The starting design is a nanobody that sits against a mostly helical face of its target, an antitoxin Xre/MbcA/ParS-like toxin-binding domain-containing protein from Bradyrhizobium.

Target: MTRNEYVRHSKEHALSLLKAGRAHEAVAWMMTNMRVSPSFRIPREIHAIGICAAAANDAAGVRAYIEGFV

Starting design: EVQLQASGGGLVQAGGSLRLSCAASGRIADLIIMAWFRQAPGKEREFVTAIPADGDLTSYTDSVKGRFTISRDNAKNTVYLEMNSLKPEDTAVYYCATILDDDDDSDFYPELYLYWGQGTQVTVSS

Predicted starting complex, target first:
Amino acid sequence: MTRNEYVRHSKEHALSLLKAGRAHEAVAWMMTNMRVSPSFRIPREIHAIGICAAAANDAAGVRAYIEGFV
Amino acid sequence: EVQLQASGGGLVQAGGSLRLSCAASGRIADLIIMAWFRQAPGKEREFVTAIPADGDLTSYTDSVKGRFTISRDNAKNTVYLEMNSLKPEDTAVYYCATILDDDDDSDFYPELYLYWGQGTQVTVSS
Repeated sequence: MTRNEYVRHSKEHALSLLKAGRAHEAVAWMMTNMRVSPSFRIPREIHAIGICAAAANDAAGVRAYIEGFV
Repeated sequence: EVQLQASGGGLVQAGGSLRLSCAASGRIADLIIMAWFRQAPGKEREFVTAIPADGDLTSYTDSVKGRFTISRDNAKNTVYLEMNSLKPEDTAVYYCATILDDDDDSDFYPELYLYWGQGTQVTVSS
């Protein structure tokens, strides 16, 4: 699986969790899948913003977090 | 193992101002972000704003942009929320929250935990 395919697949599953109302799980899924390689490393503050969005049931904020991965 | 003490709430007329404080104690070296949330009666808890512990990138929900300012005093381990041009819609219990990273290895494998302080009531009358 290529890097771009892996990121796209991870985002698709996270978005499906979000659409099912499982925002905390969507954020956790992205965090877990971005751990598999240093090439996916982003500032931990960005993950913290995703956690805050999920804690507020802010689906748009969680979507923005997920969509920001490339 | 972090404690957050929020204060500064009160009753204010529309158009007025308040300043909330959140003092952190305990495992403060591991804090990566401090945040404010609010919950109005009958509504879900809403994100308001956040500030990184060691950065300058702040985030605001759209409804408070231009009216609210988050700042920090690292010597006191305290964040402030300056609320200006207050509206009745801002009436809520305001909660201070923080995220700690419990992993020493690196930013690569963060173990992020969300902690809540007790709320402080803000009431804006028309």

Numbering is sequential along each chain, with no antibody scheme. The binder's CDR1 and CDR3 cover target A48, while its framework residues F37 and F47 rest against target C52. CDR3 also reaches the target's arginines R35, R41 and R44. Every structure and every effect on binding here is computed, judged from a predicted model of the interface rather than measured.

## Step 1: S59I/F108Q/L112E

Binder S59 has no steady contact, F108 lies against target P38 and R41, and L112 against target M31, H47 and I51. As a result of these substitutions, much predicted affinity is lost. No reliable pose emerges. Placing a charge in the largely nonpolar patch around binder position 112 is a plausible cause, though it is not tested alone.

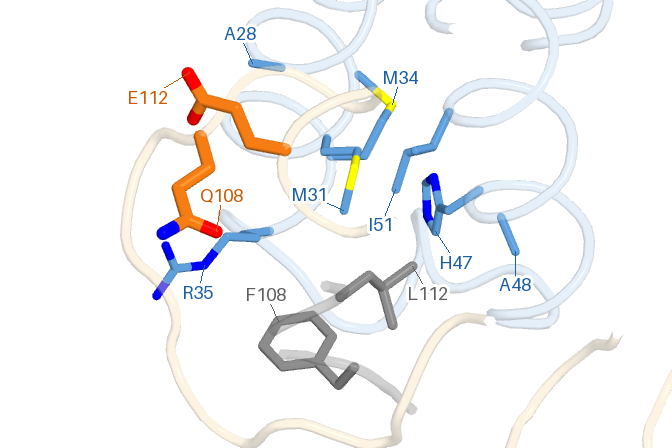
L112E and F108Q laid onto the earlier pose near target M31, H47 and I51, with old side chains gray, new ones orange and target residues blue. Throughout, dashed lines are the polar contacts of just the one model drawn; the text goes by what most predictions agree on, which may be fewer bonds.

## Step 2: D101Y/Y109Q/P110V

Binder D101 forms a salt bridge with target R44, Y109 leans on target R35, and P110 grazes target M31 and R44. Carrying these changes, the binder is predicted to be weaker than the starting design. Its pose is uncertain. Losing the charge pair, the aromatic ring or proline's stiffness could each contribute.

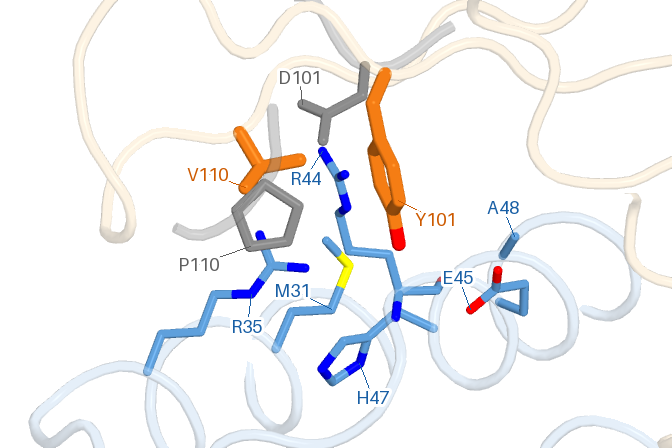
D101Y and P110V near target M31, R35 and R44.

## Step 3: I32V/P52A

Binder I32 contacts target R44 and A48, and P52 brushes target E45. This variant is predicted to bind more tightly and becomes the best design so far. V32 now lies against target R44 and E45, while A52 still only brushes E45. The shorter valine may fit the helix better, but the two substitutions cannot be separated.

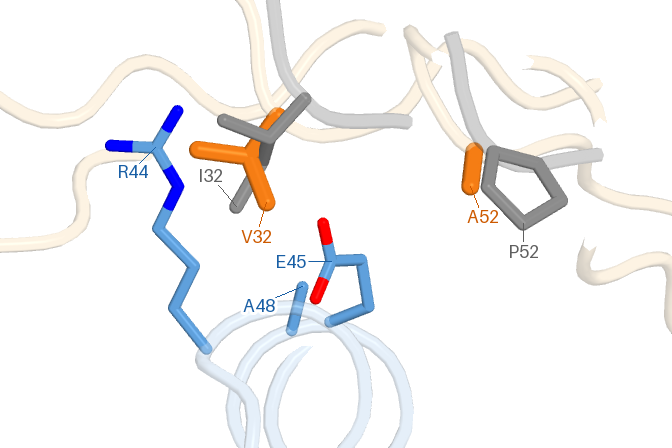
I32V and P52A beside target R44, E45 and A48.

## Step 4: A35N/I99L/D107Y

Binder A35 lightly touches target C52, I99 covers target A48 and I51, and D107 has a backbone hydrogen bond with target R41. The predicted verdict is a badly impaired binder. With no dependable pose, we can only suspect that asparagine or the differently branched leucine fits poorly in the middle of the interface.

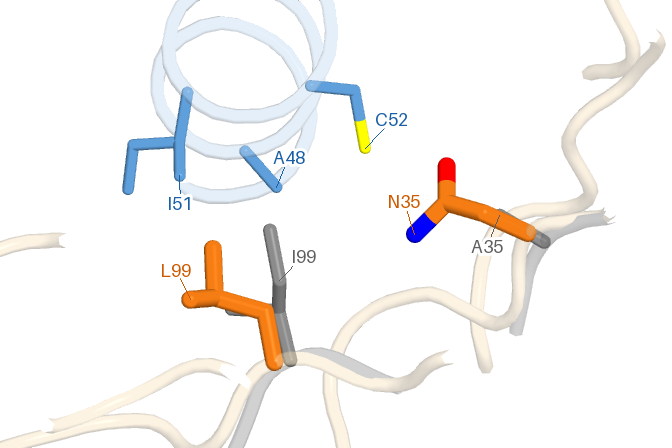
I99L and A35N laid onto the earlier pose by target A48, I51 and C52.

## Step 5: I99V/F108P/Y113K

Binder I99 covers target A48 and I51, F108 rests on target R41, and Y113 has no lasting contact. The computed effect on binding is about neutral, and the changes are not kept. V99 retains only target A48, and neither P108 nor K113 holds a contact. Binder I33 gains target E45 as P110 loses target R44. The ring at position 108 appears dispensable.

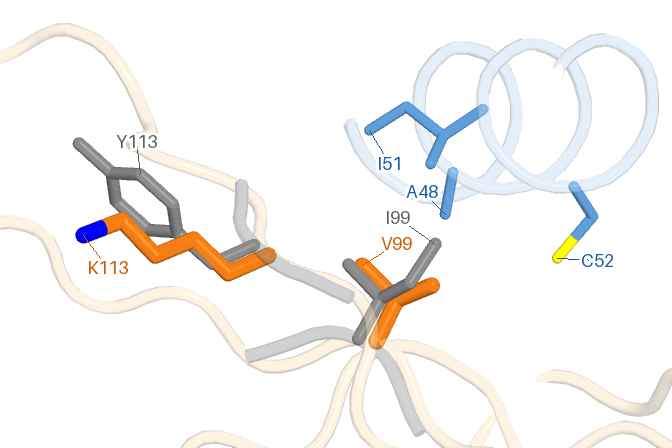
I99V and Y113K, shown with target A48, I51 and C52.

## Step 6: V32P/I99T

Binder V32 meets target R44 and E45, and I99 meets target A48 and I51. With these substitutions in place, the binder is expected to greatly underperform the best design so far. The model cannot place it with confidence. Proline may distort CDR1, and threonine, though shaped like valine, brings a hydroxyl to a nonpolar surface.

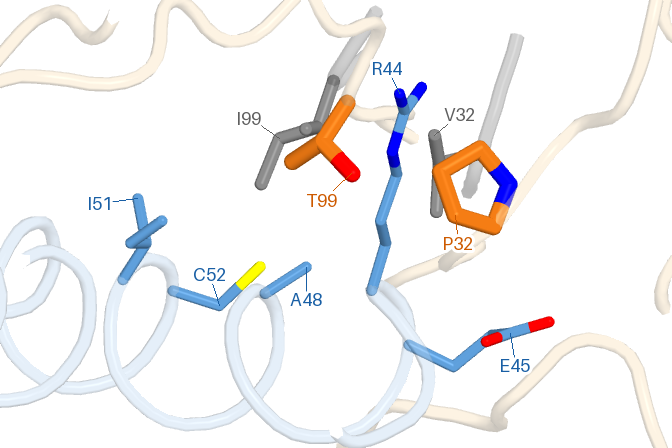
V32P and I99T near target R44, E45, A48 and I51.

## Step 7: G55I/I99V/S106N

Binder G55 and S106 have no steady contacts, while I99 covers target A48 and I51. Predicted affinity rises, and all three substitutions are carried forward. I55 now reaches target E45, V99 keeps target A48, and N106 stays free. Binder I33 and A52 also settle against target E45, and L57 against target I49. Since I99V was part of a neutral step, a closer fit of CDR2 is the likelier explanation.

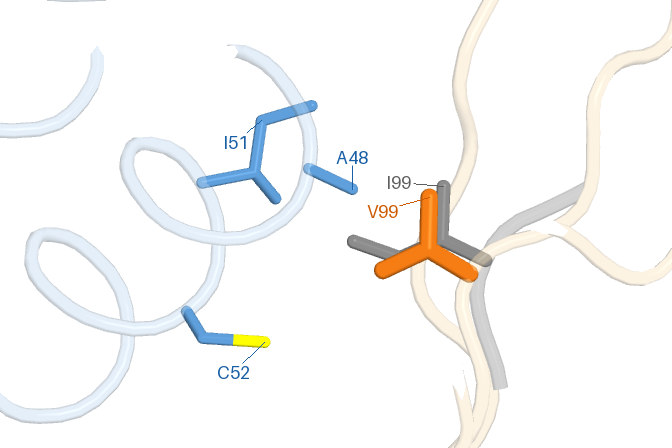
I99V beside target A48, I51 and C52.

## Step 8: D54I/D101Y

Binder D54 only skims target R44, whereas D101 forms a salt bridge with it. Carrying this pair, the binder is probably far weaker than the best design so far. I54 holds no contact, and Y101 touches the arginine without pairing with its charge. Binder P110 loses target R44, and L112 loses target A48. Packing alone seems a poor replacement for the salt bridge.

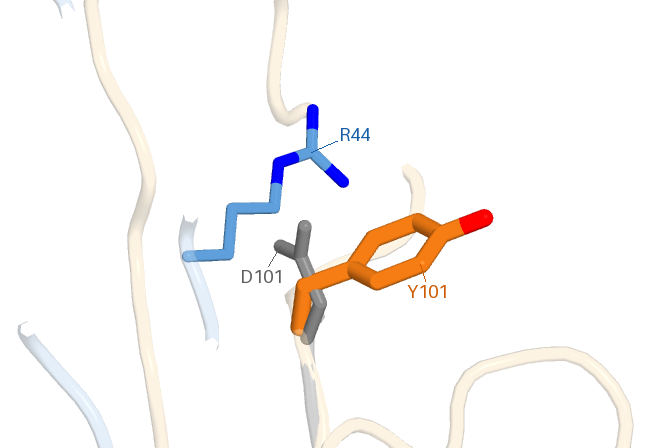
D101Y next to target R44.

## Step 9: D54E/V99R

Binder D54 skims target R44, and V99 sits on target A48. The resulting nanobody is modelled as a much looser binder. It has no trustworthy pose. A long, charged arginine probably cannot fit over the target's small alanine, although D54E may share the cost.

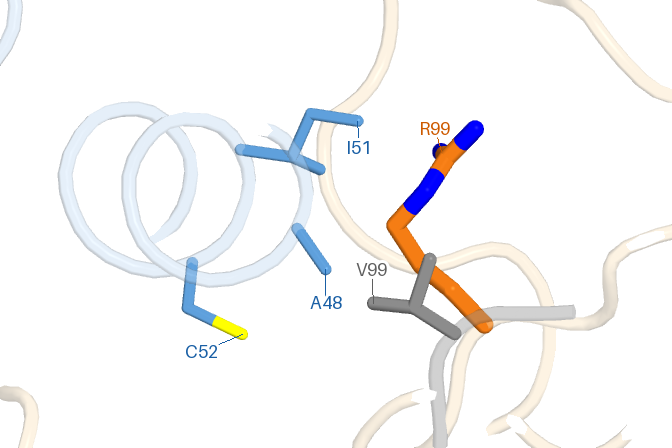
V99R laid onto the earlier pose by target A48, I51 and C52.

## Step 10: D101G/L114M

Binder D101 pairs with target R44, and L114 lightly touches target I51, C52 and A55. The prediction is an impaired binder. M114 makes fuller contact with target C52 and A55, but G101 hardly reaches target R44, and binder P110 loses it. The missing salt bridge likely outweighs the added packing.

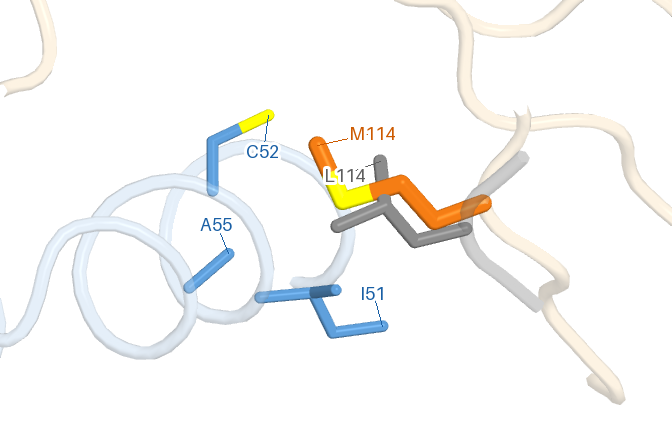
L114M beside target I51, C52 and A55.

## Step 11: V32R/L57V/Y109E

Binder V32 contacts target R44 and E45, and L57 contacts target E45 and I49. Y109 lies along target R35 and hydrogen-bonds to its backbone. The predicted effect is strongly unfavorable, and the pose is unresolved. The new arginine may clash with or repel target R44, while the other substitutions remove packing surface.

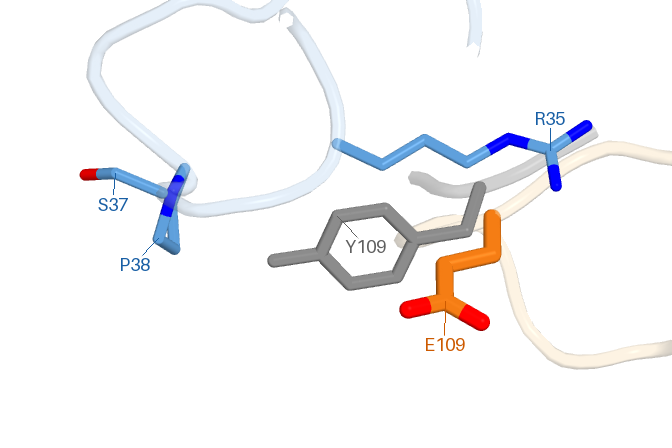
Y109E near target R35, S37 and P38.

## Step 12: V32L/D54E/L112F

Binder V32 meets target R44 and E45, D54 skims R44, and L112 nestles among target M31, H47, A48 and I51. With these changes, the binder is predicted to underperform the best design so far. L32 trades target E45 for A48, F112 trades target A48 for R44, and E54 has no steady partner. Binder D107 gains a backbone hydrogen bond with target R35, but F108, Y109 and P110 lose their packing against the target's arginines. The added bulk may displace CDR3.

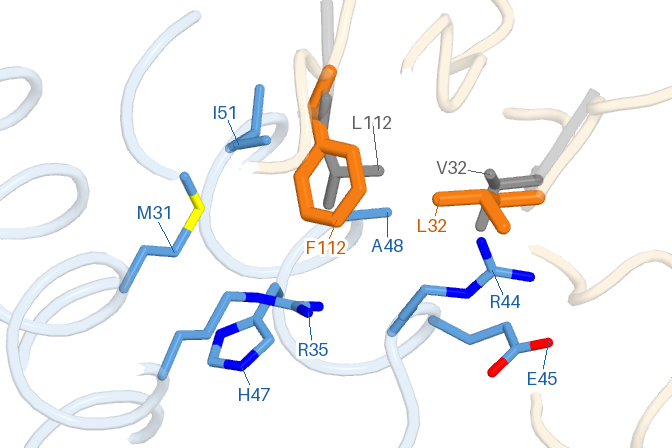
L112F and V32L among target M31, R44, H47, A48 and I51.

## Step 13: I33L/F108G

Binder I33 touches target E45, A48 and I49, and F108 rests on target R41. The result is a gain in predicted affinity, and both substitutions are kept. L33 retains target A48 and I49, while G108 scarcely touches target R41. Binder D107 gains a salt bridge with target R35, and Y109 now lies against target M31 and hydrogen-bonds to its backbone. Glycine may let CDR3 settle more closely, though leucine could contribute too.

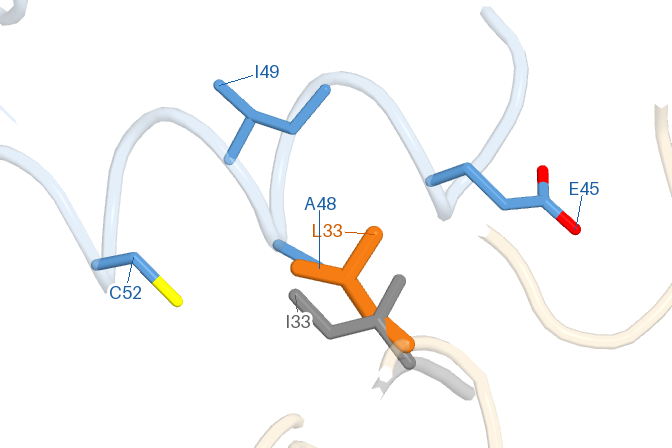
I33L beside target E45, A48 and I49.

## Step 14: I55A/E111W

Binder I55 contacts target E45, and E111 has no steady partner. Carrying these substitutions, the binder is probably weaker than the best design so far. A55 still touches target E45, and W111 reaches target R35. However, binder Y109 loses both its packing and its hydrogen bond with target M31, and D101 loses its packing against target R44. The tryptophan may unsettle the loop.

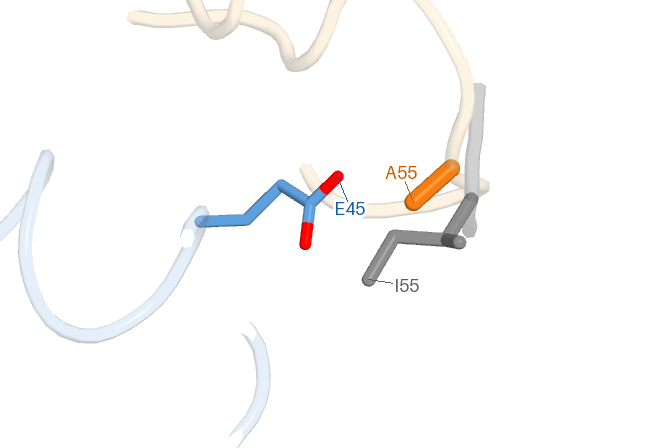
I55A next to target E45.

## Step 15: L33Y/Y109Q

Binder L33 covers target A48 and I49. Y109 spans target M31, M34 and R35, with a hydrogen bond to the M31 backbone. This variant is predicted to bind far more loosely. Y33 extends to target C52, but Q109 keeps only target R35. Binder L112 shifts from target M31 and A48 toward R44, and L57 loses target E45. Crowding at position 33 and the lost ring at 109 could both be responsible.

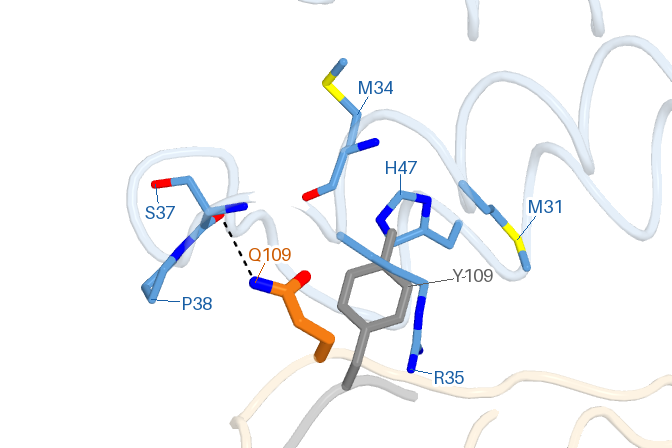
Y109Q near target M31, M34 and R35.

## Step 16: V32R/E111W

Binder V32 lies against target R44 and E45, while E111 makes no lasting contact. The computed verdict is a severely impaired binder. No convincing pose is found. Both variants with V32R fare this way, which suggests that arginine is unwelcome beside target R44, although each includes other changes.

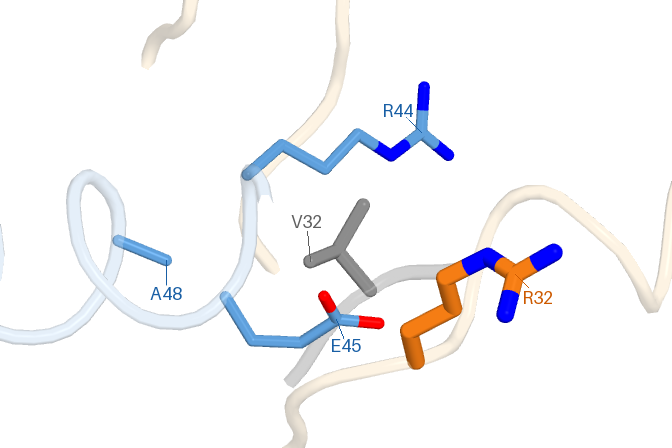
V32R beside target R44, E45 and A48.

## What the target asks of a binder

The best design comes from step 13 and carries I32V/I33L/P52A/G55I/I99V/S106N/F108G. It has a confidently modelled interface and is predicted to bind far better than the starting design.

Final design: EVQLQASGGGLVQAGGSLRLSCAASGRIADLVLMAWFRQAPGKEREFVTAIAADIDLTSYTDSVKGRFTISRDNAKNTVYLEMNSLKPEDTAVYYCATVLDDDDDNDGYPELYLYWGQGTQVTVSS

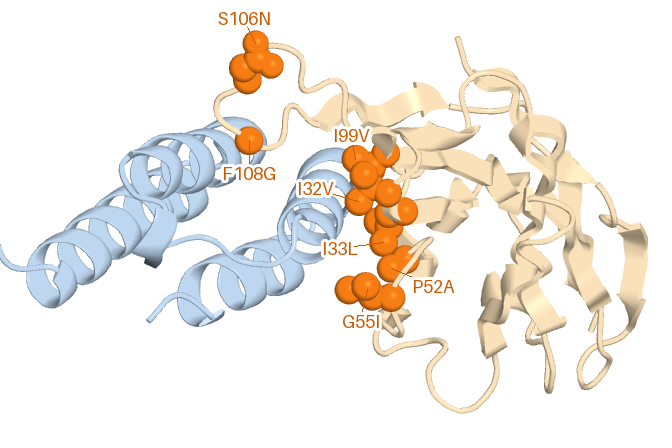
The final complex, with the target pale blue, the binder pale orange and side chains that differ from the start as orange spheres.

The predictions favor compact aliphatic side chains along the target helix from R44 to I51: binder V32, L33, V99 and L112. In CDR2, A52, I55 and L57 gather around target E45, and framework F37 and F47 cover target C52. The target's arginines take acidic partners, with binder D101 pairing with R44, and D105 and D107 with R35. Binder Y109 supplies both a ring and a hydrogen bond at target M31, while neighboring position 108 can be as small as glycine.

The predictions discourage charge or extra bulk at binder positions 32, 99 and 112, tyrosine at 33, tryptophan at 111, and replacing D101 or Y109. Because every step combines substitutions, these preferences are inferences, best supported where they recur across variants.